Biochemist: The target is a KaiB domain-containing protein: MQGEASVAELVLRLYIAGNSAGSRRAEQNLHDLRALLDNQAWRIEIIDVMRRPELAEQAGIIATPTLSCEHSGRPRRIVGDLSDKKRVLEFLGIETGDDP

The starting design is an 81-residue minibinder: MIEIPIEDGKLKLFVDGEEINLSEKVDSVKRLRILEVTDEFLTFELEDKNGDVKEFVVLLRKGQTVKFESPDGSVTITREN

Structure prediction before any mutation:
Amino acid sequence: MQGEASVAELVLRLYIAGNSAGSRRAEQNLHDLRALLDNQAWRIEIIDVMRRPELAEQAGIIATPTLSCEHSGRPRRIVGDLSDKKRVLEFLGIETGDDP
Amino acid sequence: MIEIPIEDGKLKLFVDGEEINLSEKVDSVKRLRILEVTDEFLTFELEDKNGDVKEFVVLLRKGQTVKFESPDGSVTITREN
Repeated sequence: MQGEASVAELVLRLYIAGNSAGSRRAEQNLHDLRALLDNQAWRIEIIDVMRRPELAEQAGIIATPTLSCEHSGRPRRIVGDLSDKKRVLEFLGIETGDDP
Repeated sequence: MIEIPIEDGKLKLFVDGEEINLSEKVDSVKRLRILEVTDEFLTFELEDKNGDVKEFVVLLRKGQTVKFESPDGSVTITREN
């Protein structure tokens, strides 16, 4: 039998609210970053709080769109539609090559 | 729908007294639109001075208070159920 999940290394959860404009923009912006995320082996989940509000409550999510990063057991969050992609990458700890 | 112009370009959002950082560029907000208030959700838009609109949904819990604050005044919404 397979072992229990002993590896919860790099999980990103994007909390959205249905098909709202902010949700669509956040999903697109996360998709645009995907090639860089694939280099880091991130597990990406999208959670619609209109369908599963209990998941947002359990995670302490107050507003959408919100990207949650669960690295090393301390969730970190950035609220907004992820339009500033450089800031998102810095939030995730991904080097951009332009680091001052 | 409630529409509030923001003359100084700053808007703060508080949920139960805790400030929520909505984005790195909230300082340039021109207009707040509260689009919908339901038993479970508050939907609002922020329009910046460049005309860009960002939409947010706040999850409302029983007894939770949401406050939008600017130098011109404040709007408070409380879920009573």

Where do they meet?

Structural biologist: The binder's fifth strand pairs backbone to backbone with target Ile62 and Thr64. The site also includes the target's hydrophobic Val49, Met50 and Val79, and polar Asp81 and Ser83. All structures and binding effects here come from computation, not measurement.

Biochemist: The first step is V26N+K54H. Loop residue Val26 makes no lasting contact; Lys54, on the fifth strand, salt-bridges target Asp81 and hydrogen-bonds to Ser83, near Arg25. Would dropping this variant mean missing a better binder?

Structural biologist: Yes, it's predicted to bind better and becomes the baseline. His54 packs against and hydrogen-bonds to target Asp81, while Asn26 has no steady partner. Less repulsion from target Arg25 may help, but neither edit is isolated.

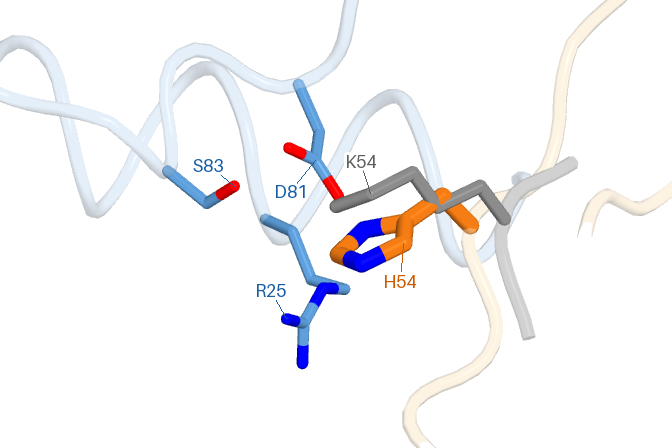
K54H near target Arg25, Asp81 and Ser83, with the old side chain gray, the new one orange and target residues blue. In every panel, a dashed line is a polar contact in that particular model; only those that persist from model to model count as bonds in the text.

Biochemist: In L22K+L59E, loop residue Leu22 only grazes target Val79. Fifth-strand Leu59 rests against target Val49 and Ile62, pairing with the latter's backbone. Assess whether binding is damaged.

Structural biologist: It is; predicted binding suffers badly. No reliable bound arrangement emerges. Placing a carboxylate in a hydrophobic patch is a likely cause, though Lys22 may contribute.

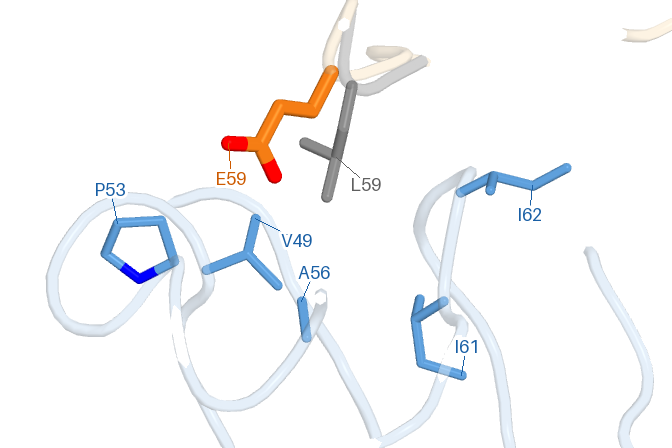
L59E overlaid on the earlier pose, with target Val49, Ile61 and Ile62.

Biochemist: P5K replaces a first-strand proline with no regular target contact. Is it expected to enhance or reduce affinity?

Structural biologist: To enhance it, so it joins the baseline. Lys5 has no steady contact either, but binder Ile2, Leu13 and Asn21 now meet target Ile62, Val79 and Ile78, respectively. The effect seems indirect, perhaps through a more regular strand.

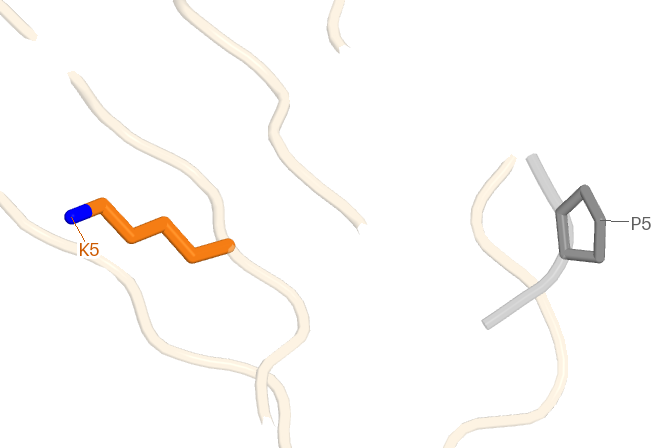
P5K, with the old binder overlaid on the new pose and no target residue nearby.

Biochemist: Fifth-strand Glu55 hydrogen-bonds to the backbone of target Ala21. Classify E55N as enhancing, reducing or neutral.

Structural biologist: Neutral in the predictions, so the baseline stays. Asn55 rests against Ala21 instead, and binder Asn26 loses a hydrogen bond it has acquired with target Arg87. The packing may offset these losses.

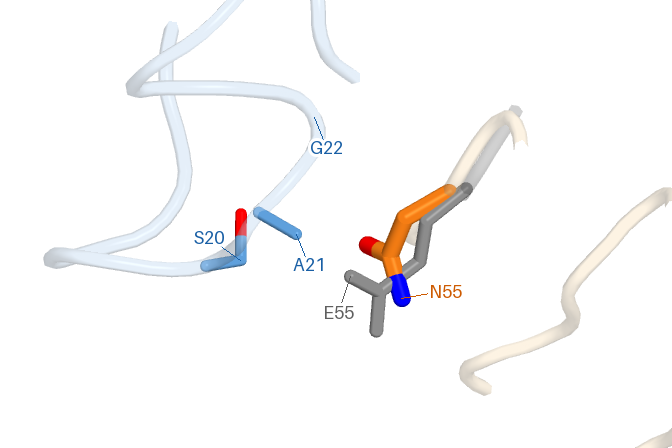
E55N beside target Ser20, Ala21 and Gly22.

Biochemist: Loop residue Ser23 nestles against target Ile78, Gly80 and Leu82, hydrogen-bonding along the backbone from Val79 to Asp84. Is binding preserved with S23F?

Structural biologist: No, modelled binding is reduced. Phe23 contacts only target Val79, and binder Asn26 loses target Arg87. Phenylalanine lacks serine's hydroxyl and is probably too bulky for this niche.

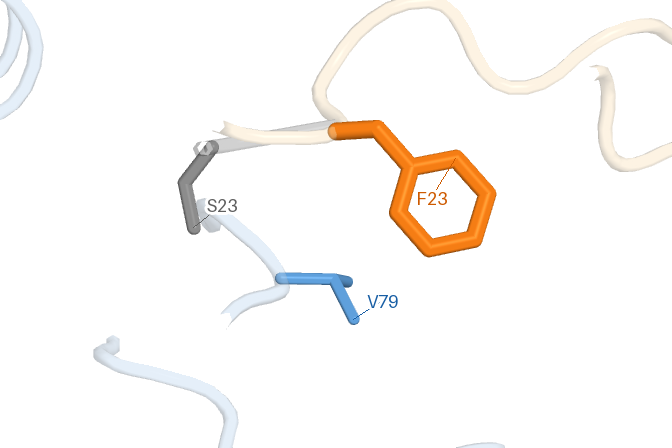
S23F near target Val79, with the old binder overlaid on the new pose.

Biochemist: Binder Leu22 now leans on target Val79, and fifth-strand Phe56 covers target Val79 and Gly80. Would L22P+F56R outcompete the baseline?

Structural biologist: No, it's predicted to lose heavily, with no convincing placement on the target. Proline may distort the loop while arginine brings charge onto a nonpolar surface.

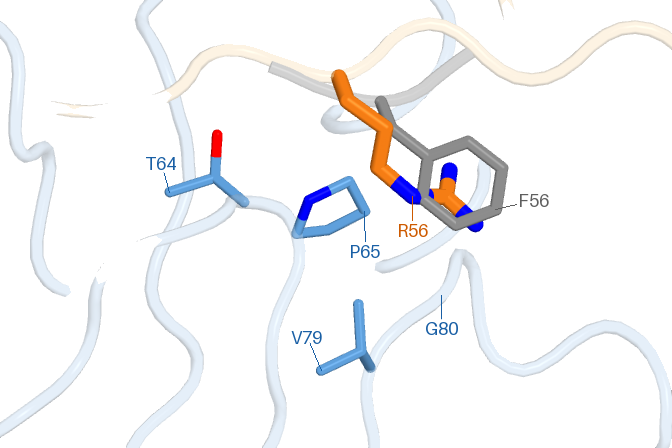
F56R with target Thr64, Pro65, Val79 and Gly80.

Biochemist: L22M+F56R changes those same neighbors of target Val79. Would I miss a better binder by skipping it?

Structural biologist: No, computed binding declines. Met22 keeps the Val79 contact, but Arg56 retains only target Gly80, and binder Arg61 leaves target Glu57. The smaller setback suggests methionine is better tolerated than proline; the rest may reflect lost aromatic packing.

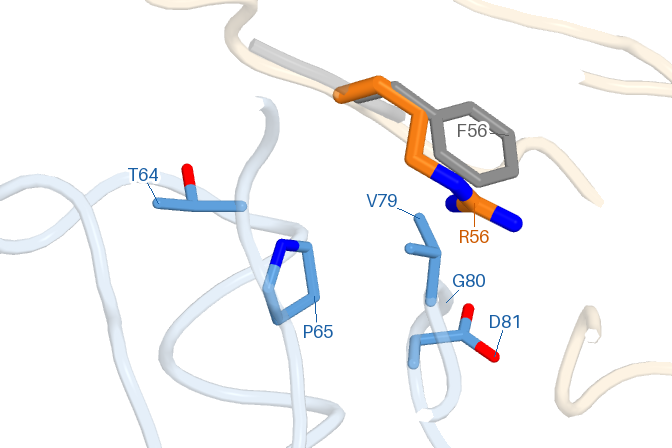
F56R beside target Val79, Gly80 and Asp81.

Biochemist: Loop residue Asn21 touches target Ile78 and pairs with Val79's backbone, while binder Ser23 holds its hydrogen-bond network. Does N21F+S23I damage binding?

Structural biologist: It does, according to the prediction. Phe21 meets target Ile62, Arg77 and Val79, and Ile23 meets Val79, but both positions lose their hydrogen bonds. As with S23F, hydrophobic contact apparently can't replace the serine's network.

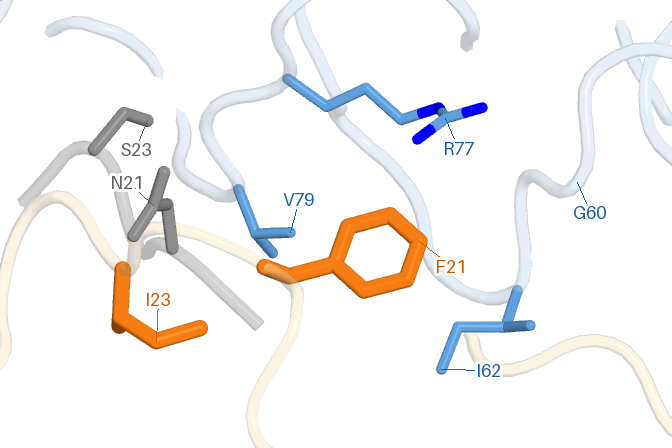
N21F+S23I near target Ile62, Arg77 and Val79, with the old binder overlaid on the new pose.

Biochemist: N21I alone changes that partner of target Ile78 and Val79. Should affinity rise or fall?

Structural biologist: Neither is expected, so Asn21 stays. Ile21 keeps both the packing and the backbone pairing, suggesting that backbone placement matters more here than the side-chain amide.

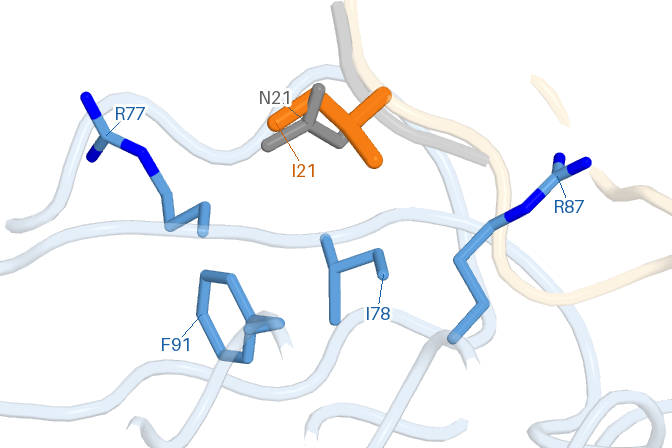
N21I among target Arg77, Ile78, Arg87 and Phe91.

Biochemist: Binder His54 touches and hydrogen-bonds to target Asp81. How would you classify H54R?

Structural biologist: As neutral for predicted affinity; His54 stays. Arg54 salt-bridges Asp81 and hydrogen-bonds to target Ser83, but binder Ser23 loses part of its network, possibly cancelling the gain. Positive charge seems tolerable here, which weakens repulsion as the first step's explanation.

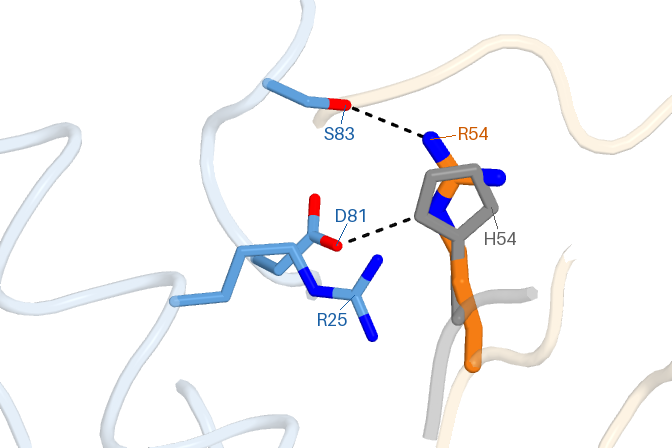
H54R with target Arg25, Asp81 and Ser83.

Biochemist: Loop residue Glu24 lies near the like-charged target Asp81, its backbone bonding to target Arg87. Binder Phe56 covers target Val79 and Gly80. Does E24K+F56L preserve binding?

Structural biologist: No, predicted binding falls sharply. Lys24 and Leu56 merely brush the target, and binder Ser23 loses some bonds. Leucine may fill the ring's space poorly, and lysine may be repelled by Arg87; their effects can't be separated.

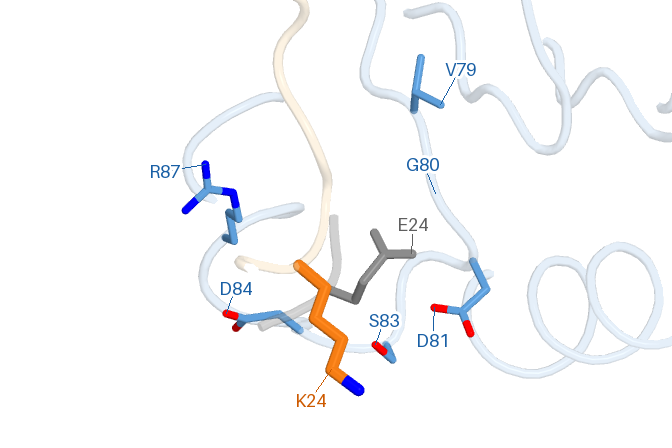
E24K near target Asp81, Ser83, Asp84 and Arg87.

Biochemist: Binder Asn21 contacts target Ile78 and Val79, and binder Asn26 hydrogen-bonds to target Arg87. Would N21Y+N26W beat the baseline?

Structural biologist: No, it's expected to lose. Tyr21 keeps the old contacts and adds target Arg87 and Phe91, but Trp26 has no stable partner and binder Ser23's network thins. The larger rings may displace the loop.

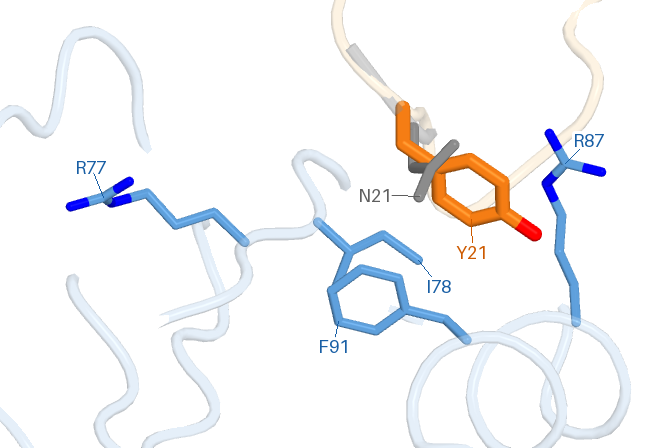
N21Y among target Arg77, Ile78, Arg87 and Phe91.

Biochemist: E24S+S28N changes two loop residues: Glu24, near target Asp81 and bonded to Arg87, and Ser28, which has no consistent contact. Would omitting it cost me a better binder?

Structural biologist: Yes, predicted binding improves, making this the baseline. Ser24 keeps the backbone bond to Arg87, Asn28 has no steady partner, and binder Arg61 gains a bond to target Ala56's backbone. Removing negative charge beside Asp81 plausibly helps, although either edit could be responsible.

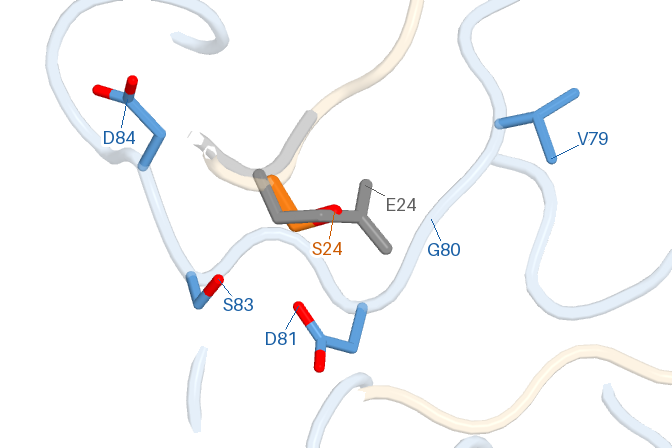
E24S near target Asp81, Ser83 and Asp84.

Biochemist: Binder Leu22 touches target Val79 and bonds through its backbone to Arg87; binder Phe56 covers target Val79 and Gly80. Assess whether L22V+F56H harms binding.

Structural biologist: It does, severely, in the model. Val22 loses its contacts, His56 only skims the surface, and the binder shifts position. Both replacements are smaller, probably leaving Val79 poorly covered.

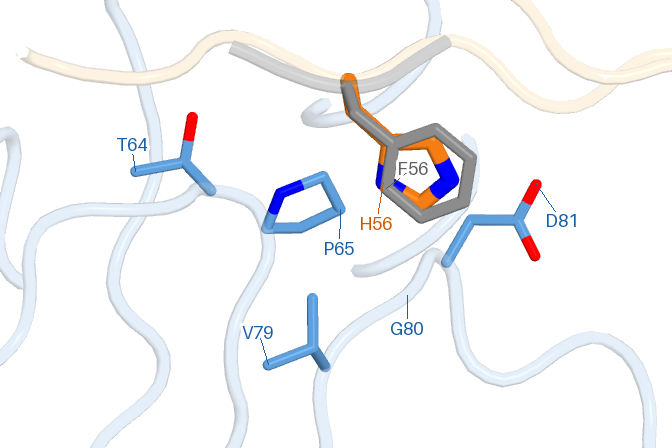
F56H with target Thr64, Pro65, Val79 and Gly80.

Biochemist: Fifth-strand Val57 sits against target Ala17 and pairs with Thr64's backbone. Is V57S expected to be enhancing or reducing?

Structural biologist: Expected to be strongly reducing. Ser57 keeps the backbone pairing but loses Ala17. Valine's nonpolar packing, and perhaps its preference for strands, appears to matter greatly.

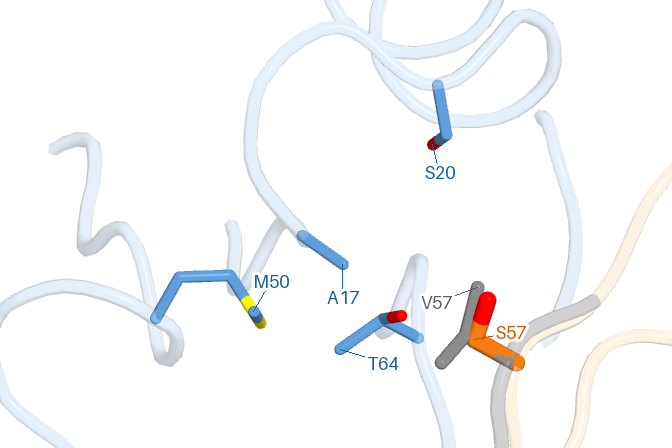
V57S among target Ala17, Ser20, Met50 and Thr64.

Biochemist: Second-strand Leu13 lightly brushes target Val79, while binder Leu22 contacts target Val79 and Arg87. How does L13V+L22E classify?

Structural biologist: As greatly reducing predicted affinity. Neither new residue holds a contact, binder Asn21 loses target Ile78 and Val79, and binder Ser23 also loses Ile78. Glutamate beside a hydrophobic surface may loosen the loop, though Val13 could contribute.

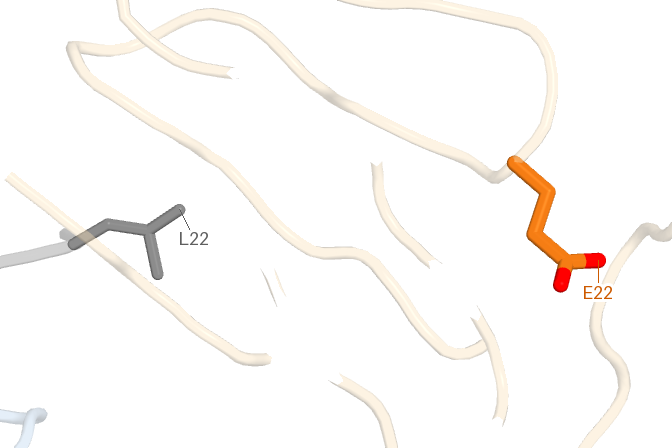
L22E, with the old binder overlaid on the new pose and no target residue nearby.

Biochemist: Which design is best overall?

Structural biologist: The one carrying P5K+E24S+V26N+S28N+K54H. It's predicted to bind far better than the start, with a confidently modelled interface. Its sequence is: MIEIKIEDGKLKLFVDGEEINLSSKNDNVKRLRILEVTDEFLTFELEDKNGDVHEFVVLLRKGQTVKFESPDGSVTITREN

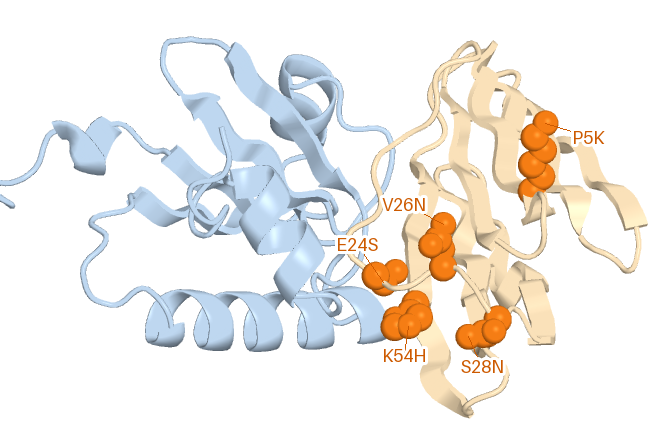
The whole complex, with the target pale blue, the binder pale orange and side chains changed from the start as orange spheres.

Biochemist: What does this target want from a binder?

Structural biologist: The predictions favor a strand paired with target Ile62 and Thr64 that carries nonpolar side chains: Phe56 over target Val79 and Gly80, Val57 against target Ala17, and Leu59 against target Val49 and Ile62. They also favor a close-fitting loop, with Leu22 on target Val79 and a small, hydroxyl-bearing Ser23 bonding to the target's backbone. Single edits support Ser23 and Val57; the evidence for binder positions 22, 56 and 59 comes from paired edits.

Near target Asp81, histidine or arginine serves at binder position 54, and the best design has uncharged serine at 24. Positions 21 and 55 allow some variation, and P5K suggests that edits outside the interface can help. The predictions argue against charged, polar or smaller residues at the hydrophobic contacts, and against bulk that trades the loop's hydrogen bonds for extra packing.